The starting design is an 80-residue minibinder modelled against a putative hydrolase of the HAD superfamily from Eubacteriales. All structures and outcomes here are computed rather than measured, so real binding may differ.

Target sequence: MRGIVFDIDDTLYCRQDMLVKAAEIVLGVKIDDWREFIRIFYEKSDMNMAGLESGAVSTRDTNGWRYNETFRILGLPYEPKDGGLAADAYLELQSHMFISDSLAKVLDKLASDPNVRLGILTAGESKHQWNKVDMLGLDRWFDRRNIVVTGDTPYTKPDVNLCRMMESRLDLTPSDLWMIGDSYKHDITGAISAGWHTLWINRRGLPSQEKDPDIIVLNDNELVAALSAL

Starting design: DEDFEELKEILDEMLEEFDELLEEIKEELLEILEEIKEEFGLSDDEFKKIWIKIVIFLYPIELKFEQFLEKIENDYKDNN

In silico complex, binder last:
Amino acid sequence: MRGIVFDIDDTLYCRQDMLVKAAEIVLGVKIDDWREFIRIFYEKSDMNMAGLESGAVSTRDTNGWRYNETFRILGLPYEPKDGGLAADAYLELQSHMFISDSLAKVLDKLASDPNVRLGILTAGESKHQWNKVDMLGLDRWFDRRNIVVTGDTPYTKPDVNLCRMMESRLDLTPSDLWMIGDSYKHDITGAISAGWHTLWINRRGLPSQEKDPDIIVLNDNELVAALSAL
Amino acid sequence: DEDFEELKEILDEMLEEFDELLEEIKEELLEILEEIKEEFGLSDDEFKKIWIKIVIFLYPIELKFEQFLEKIENDYKDNN
């Protein structure tokens, strides 16, 4: 009996394409170095966390500021209102995200396997993350009882207690469980601490980390192949 | 499999042609929107917002076509 637990964002779908596309639409340019764009954009998220937690800034305004800072650093031609327009465009594009056919077929096989139990462990505000569950149609593969949203709990990633909750819901021990996630810091470290197996989808190409995941993949094609072999 | 590789090449060509068609449609819509801006006196901000909505409307169509082609490829692979 195996448990396979997924993060949603940048794992079951890749939001990075939409982040860059929103900027390209608003600015009317092609962004060739999209990896550098994403690196800067994600770095700015970490810098503004206190404002979000205190309620001093809204999520929309925070993303608008992140876009403008990224435009400024990359020397892209922008006006101050463009960051907010990009944040609005990103939200609209995100509403059209879907599970790729290749991943859906792997999930179909895993969900039909009597030796596999599927779960989701996702970080975020309760209403927002549950809307993603609905929008992506995750009920096709995942029992809602096995979906943990950190906003519904007193914990945040990488708190090991999130893994303990999932162990209880799936009725499995750590050695039978896999964490599939894109964030080494939040997904992989927590699962390693809990004694789970780990598959890291390292979309950003980050350098080697101190503790190695069991499997490292770089993109969606490799993820699908790795999941097919579990 | 030589037949599977040929199918993939055909599907890649179909996607490329579809993307070119969408770019042509965007160019035509942009020209129309520029005429509307001049005729009805739209501000630069109004024009930009409408254009963003048009491009966002077209983008899911490309994604859905790509998803459709992926399904054709995968269904062939599963049956052969």

The binder lays its second helix along the target. At one end, its Asp45 and Lys48 form salt bridges with target Lys81 and Asp82. In the middle, binder Ile52, Val55, Ile56, Tyr59 and Pro60 cover a largely nonpolar surface that includes target Ile25, Val26, Ala89 and Leu93. Binder Gln67 then meets target Phe98, and polar side chains from binder Glu70 to Asp78 face target Asp101, Ser102 and Lys105. This design is the first running best.

## Mutant 1: E70H

E70H is predicted to underperform the running best by a wide margin. Binder Glu70 rests against target Asp101 and hydrogen bonds to its backbone and to Ser102. With histidine, the binder cannot be placed reliably. A plausible reading is that this spot suits a carboxylate, which readily accepts hydrogen bonds.

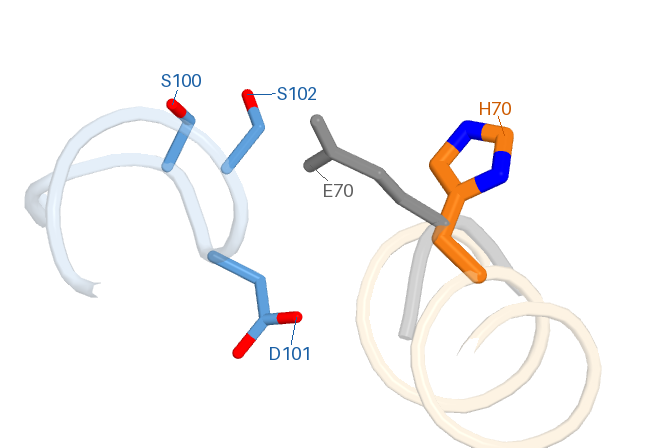
E70H beside target Ser100, Asp101 and Ser102, with the old side chain gray, the new one orange and the target's residues blue. Here and below, any dashes link polar atoms that lie close in one sampled model; some don't hold up in repeat predictions, and the text doesn't count them.

## Mutant 2: K48V

The K48V mutant's computed affinity is far lower than that of the running best. Binder Lys48 lies against target Val26, hydrogen bonds to its backbone and pairs with Asp82. Valine has neither the reach nor the charge for those polar links, which may be why no dependable binding arrangement emerges.

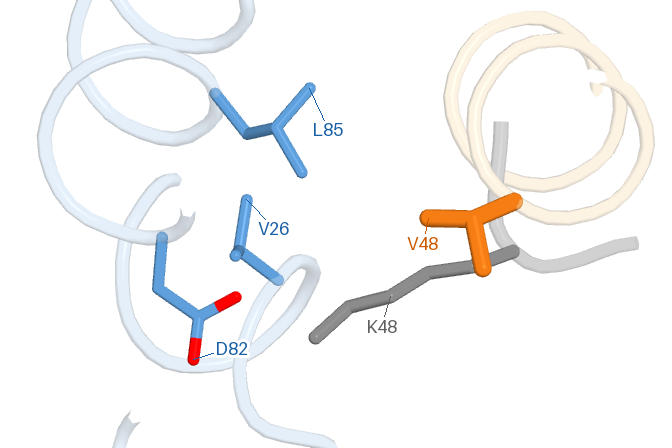
K48V with target Val26, Asp82 and Leu85.

## Mutant 3: I52F

The binder bearing I52F is expected to engage the target much less tightly than the running best does. Phenylalanine touches target Ile25 and Val26 just as isoleucine does, but binder Lys48 loses its packing against Val26 and its salt bridge to Asp82. The larger ring seems to disturb a neighbour one helical turn away.

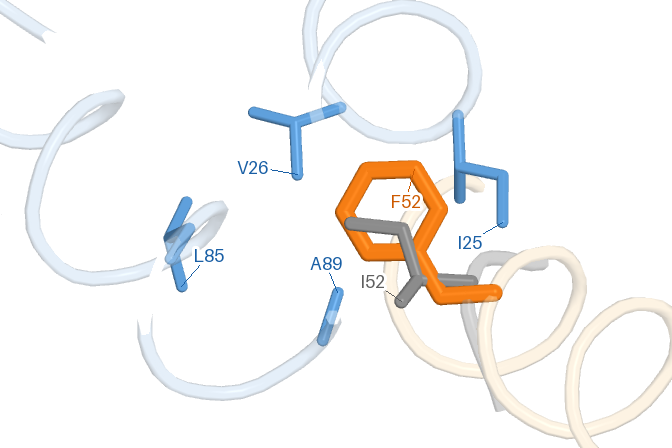
I52F among target Ile25, Val26, Leu85 and Ala89.

## Mutant 4: N74S

Introducing N74S lowers the predicted affinity. Binder Asn74 hydrogen bonds to target Asp101 and Ser102, whereas serine only grazes Lys105. Binder Glu70 also loses its hold on Asp101 and Ser102. Serine is polar, but probably too short to support this network.

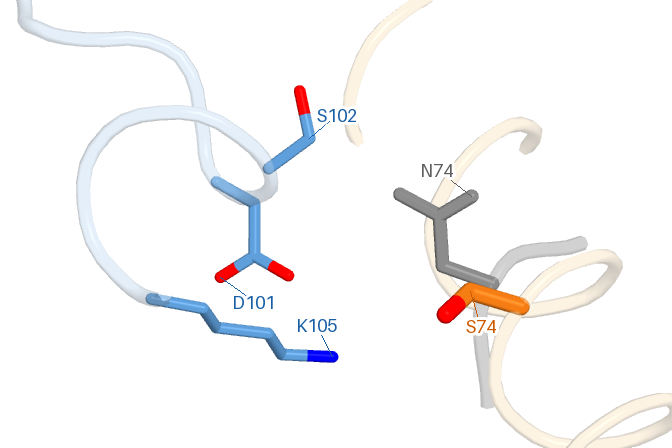
N74S near target Asp101, Ser102 and Lys105.

## Mutant 5: K48L/I56L

With K48L/I56L, modelled binding goes down sharply. Leucine cannot make the polar links of binder Lys48, and the second mutation reshapes the side chain facing target Ala89, Glu92 and Leu93. The complex is too uncertain to read new contacts from. The result resembles K48V, although the two mutations here cannot be separated.

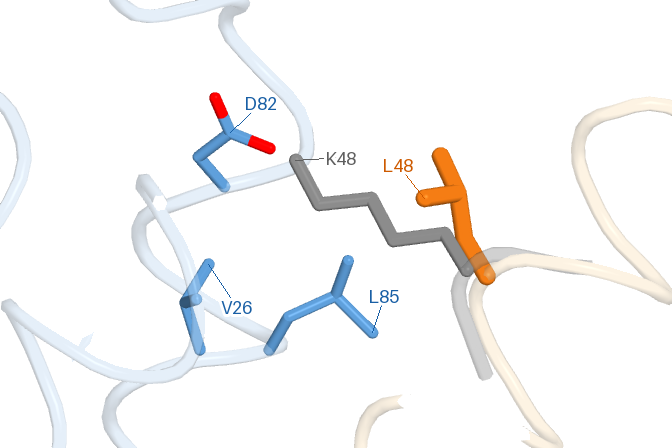
K48L with target Val26, Asp82 and Leu85, the mutant overlaid on the earlier design's pose.

## Mutant 6: N74R

Set against the running best, N74R falls far behind in the prediction, and the binder finds no well-defined placement. Arginine might look like a good partner for target Asp101, but it is much longer than asparagine and may be unable to reproduce the hydrogen bonds to Asp101 and Ser102.

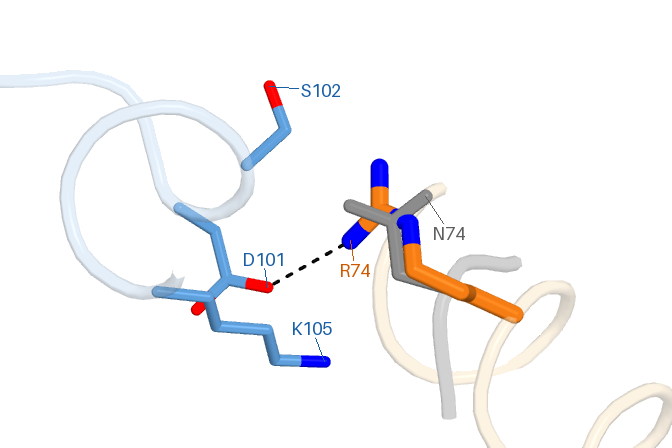
N74R alongside target Asp101, Ser102 and Lys105.

## Mutant 7: E70V

The E70V mutant's predicted affinity is much lower than the running best's. Valine makes no lasting contact where glutamate holds target Asp101 and Ser102, and binder Asn74 loses its own bond to Ser102. Together with N74S, this suggests that binder positions 70 and 74 support each other.

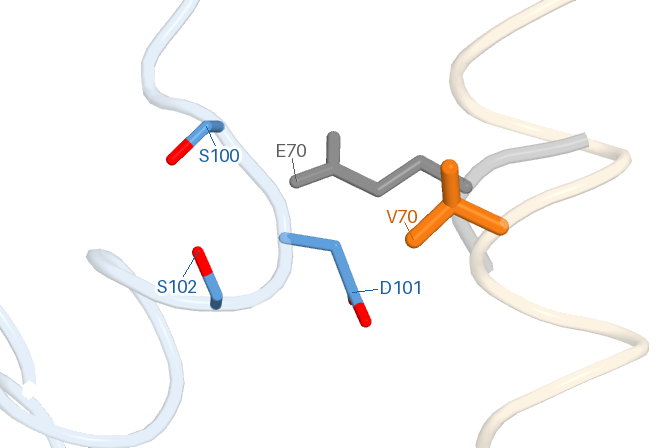
E70V next to target Ser100, Asp101 and Ser102.

## Mutant 8: I52V/I56K

The binder carrying I52V/I56K is modelled as holding the target far less tightly than the running best does. No trustworthy arrangement is found. I52V trims the side chain against target Ile25 and Val26, while I56K puts a charge beside Ala89 and Leu93, which could be costly even with Glu92 nearby. Either or both may be responsible.

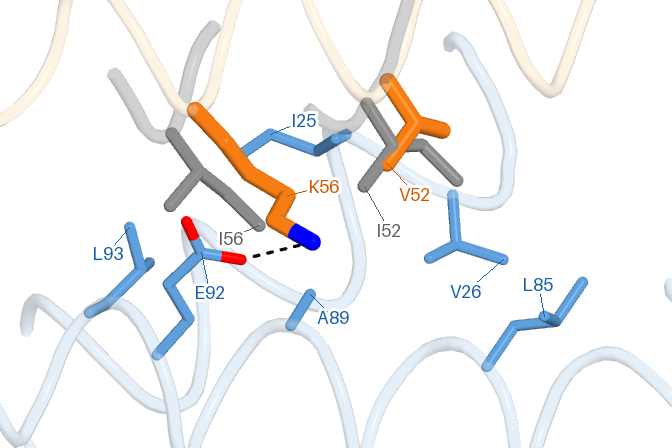
I52V/I56K with target Ile25, Val26, Leu85, Ala89, Glu92 and Leu93.

## Mutant 9: N74A

Putting N74A into the binder greatly lowers its expected affinity and leaves its position on the target uncertain. Alanine's side chain cannot hydrogen bond to target Asp101 or Ser102. Since serine and arginine also lose ground, asparagine's combination of length and amide group appears to matter.

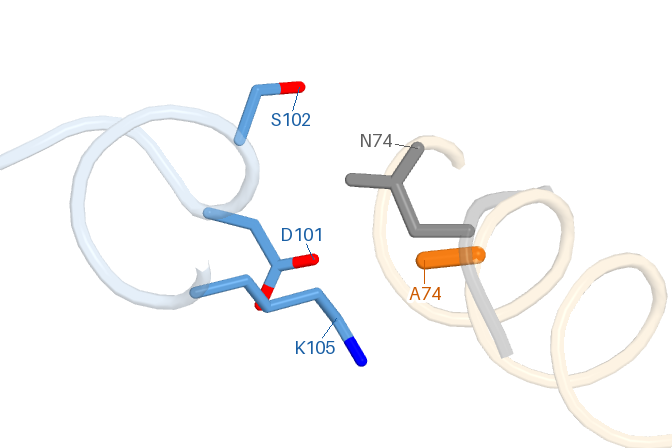
N74A by target Asp101, Ser102 and Lys105, the mutant overlaid on the earlier design's pose.

## Mutant 10: Q67N

With Q67N, predicted binding goes up. Binder Gln67 only leans on target Phe98. Asparagine keeps that contact, adds Ser100 and hydrogen bonds to the backbone of Asp101, so the shorter amide seems better placed along this loop. Elsewhere, binder Ile56 picks up target Ile25, while binder Glu70 gives up Asp101 but keeps Ser102. The Q67N mutant becomes the running best.

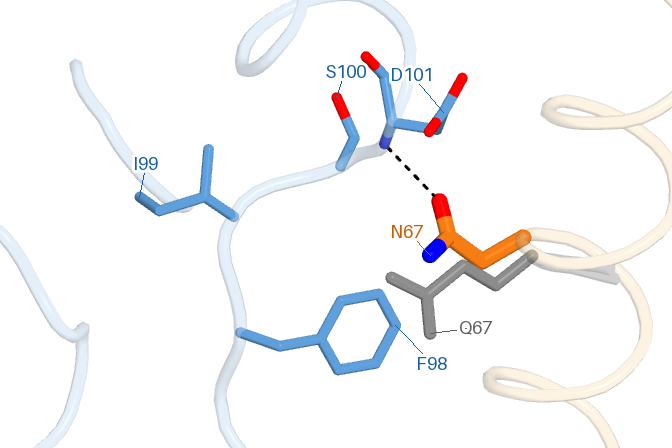
Q67N against target Phe98, Ile99, Ser100 and Asp101.

## Mutant 11: K71I/N74Y

K71I/N74Y is computed to underperform the running best heavily. Binder Ile71 touches target Asp101 and Ser102 and removes a like charge near Lys105, and binder Lys53 gains a salt bridge with target Glu92. However, Tyr74 trades asparagine's hydrogen bonds for contact with target Val224, and binder Glu70 lets go of Ser102. The broken polar network probably outweighs the gains, though neither mutation is tested alone.

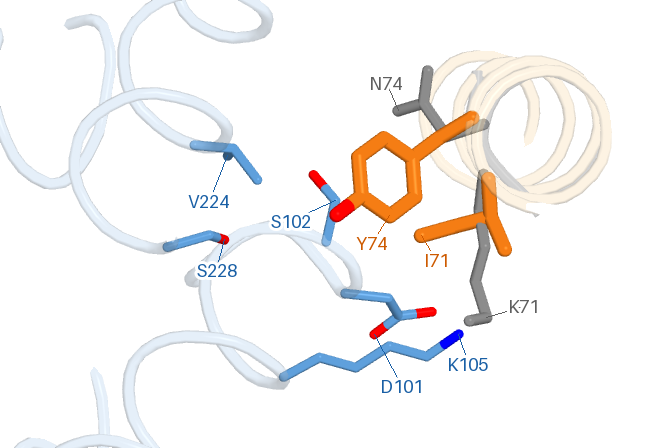
K71I/N74Y with target Asp101, Ser102, Lys105, Val224 and Ser228, the old binder overlaid on the new pose.

## Mutant 12: L21F

The L21F mutant's modelled affinity is about the same as the running best's. Binder position 21 lies on the first helix, and neither side chain keeps contact with the target, which fits the lack of effect. Leucine stays.

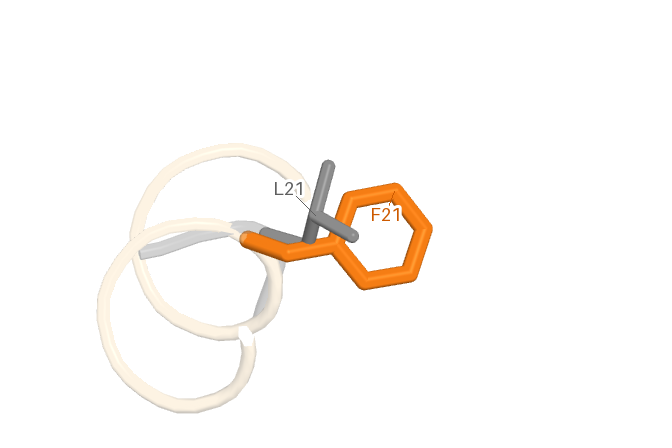
L21F, with no target residue close enough to draw.

## Mutant 13: V55L/K64R

The binder bearing V55L/K64R is predicted to engage the target more tightly than the running best does. Leu55 keeps valine's contact with target Ile25. Arg64 settles against target Phe98, where lysine only brushes His96 and Phe98. Binder Pro60 also gains target Leu93, while binder Ile56 loses Ile25. Arginine's flat guanidinium group suits an aromatic neighbour, and leucine offers more nonpolar surface, so either could help. Both are carried forward with Q67N.

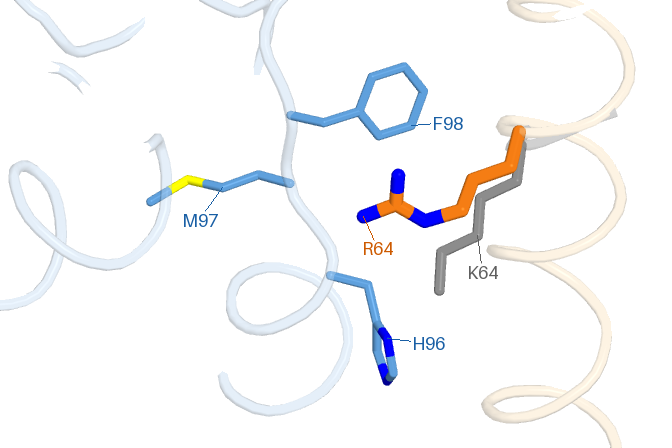
K64R near target His96, Met97 and Phe98.

## Mutant 14: L55M

Introducing L55M leaves the expected affinity roughly unchanged. Methionine meets target Ile25 as leucine does, although binder Pro60 loses touch with target Leu93. Either nonpolar side chain seems to serve, and leucine is retained.

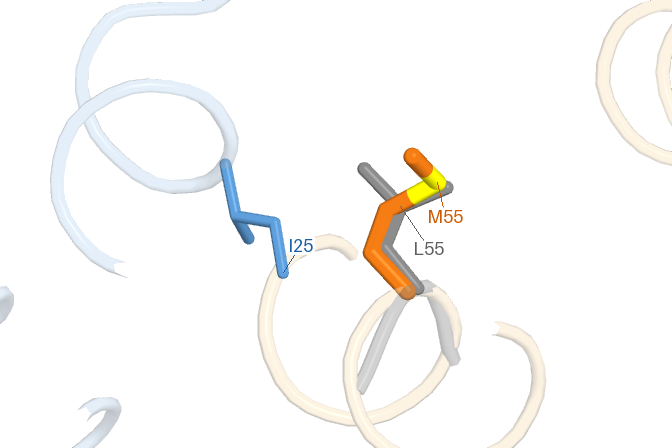
L55M facing target Ile25.

## Mutant 15: P60V

Computed binding rises with P60V. Binder Pro60 touches target Leu93 and His96, whereas valine touches only His96, so the contacts do not explain the gain. Proline lacks the backbone NH used in helical hydrogen bonding, and replacing it may steady the helix. P60V joins the running best.

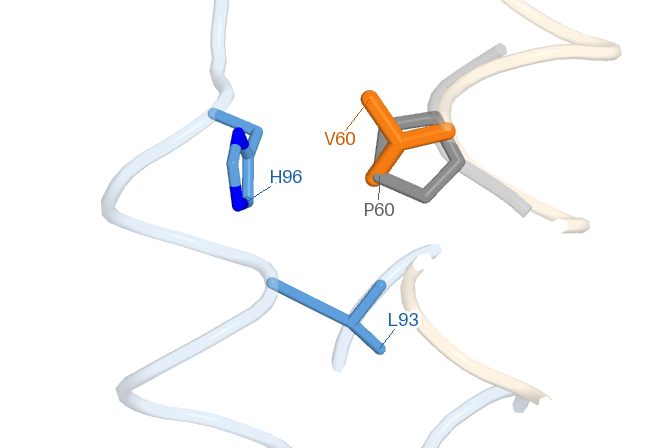
P60V beside target Leu93 and His96.

## Mutant 16: R64H

R64H roughly matches the running best in the prediction. Histidine, like arginine, lies against target Phe98, suggesting that either flat group can fill this role. Arginine is kept.

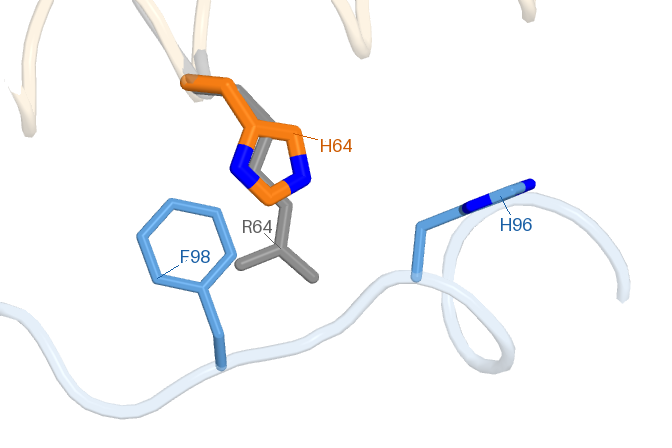
R64H with target His96 and Phe98.

## Mutant 17: I56V

The I56V mutant's predicted affinity is about level with the running best's. Valine still reaches target Ala89, Glu92 and Leu93, and binder Glu70 gains a hydrogen bond to the backbone of target Ser102. The smaller side chain appears tolerated without being an advantage, so isoleucine stays.

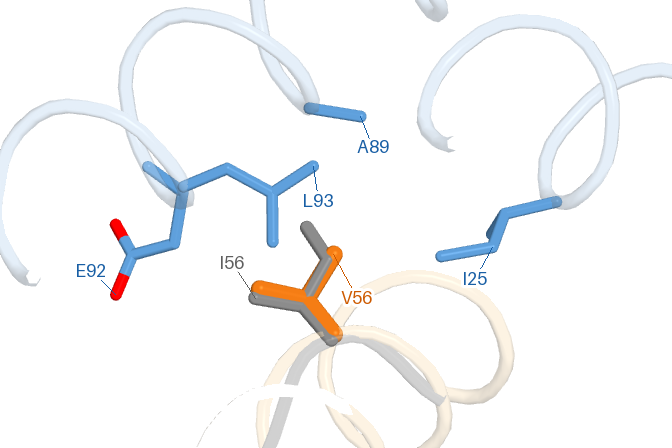
I56V among target Ile25, Ala89, Glu92 and Leu93.

## The final design and what the target wants

The overall best carries V55L/P60V/K64R/Q67N. It is predicted to bind far better than the starting design, and its interface is modelled with confidence.

Final design: DEDFEELKEILDEMLEEFDELLEEIKEELLEILEEIKEEFGLSDDEFKKIWIKILIFLYVIELRFENFLEKIENDYKDNN

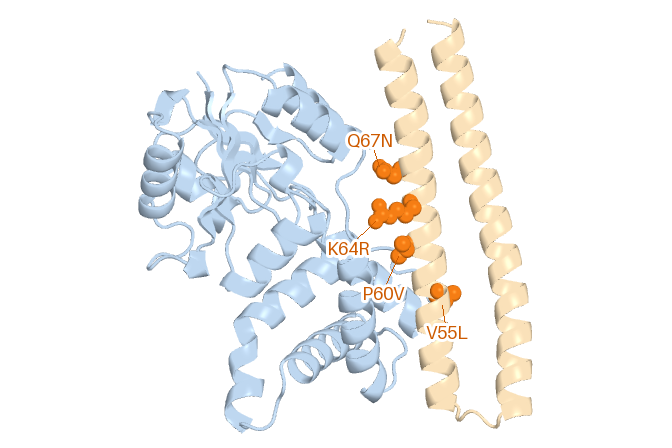
The whole final complex, with the target pale blue, the binder pale orange and the side chains that differ from the start as orange spheres.

The predictions favor a long helix with a nonpolar middle and polar ends. At one end, they favor keeping binder Lys48 against target Val26 and Asp82. In the middle, they favor aliphatic side chains over target Ile25, Val26, Leu85, Ala89 and Leu93: isoleucine at binder position 52, leucine or methionine at 55, and isoleucine or valine at 56. Valine is preferred to proline at 60, and arginine or histidine at 64 can cover target Phe98.

At the other end, the predictions favor binder Asn67, Glu70 and Asn74, which hydrogen bond around target Asp101 and Ser102. Binder Tyr59 and the salt bridges from Asp45, Lys53, Asp75 and Asp78 are also part of the modelled interface, though no mutant tests them. The changes to avoid, on these predictions, are replacing Glu70 or Asn74, making position 48 nonpolar and placing a bulky ring at 52. A charge at 56 is also suspect, but that evidence comes only from a double mutant.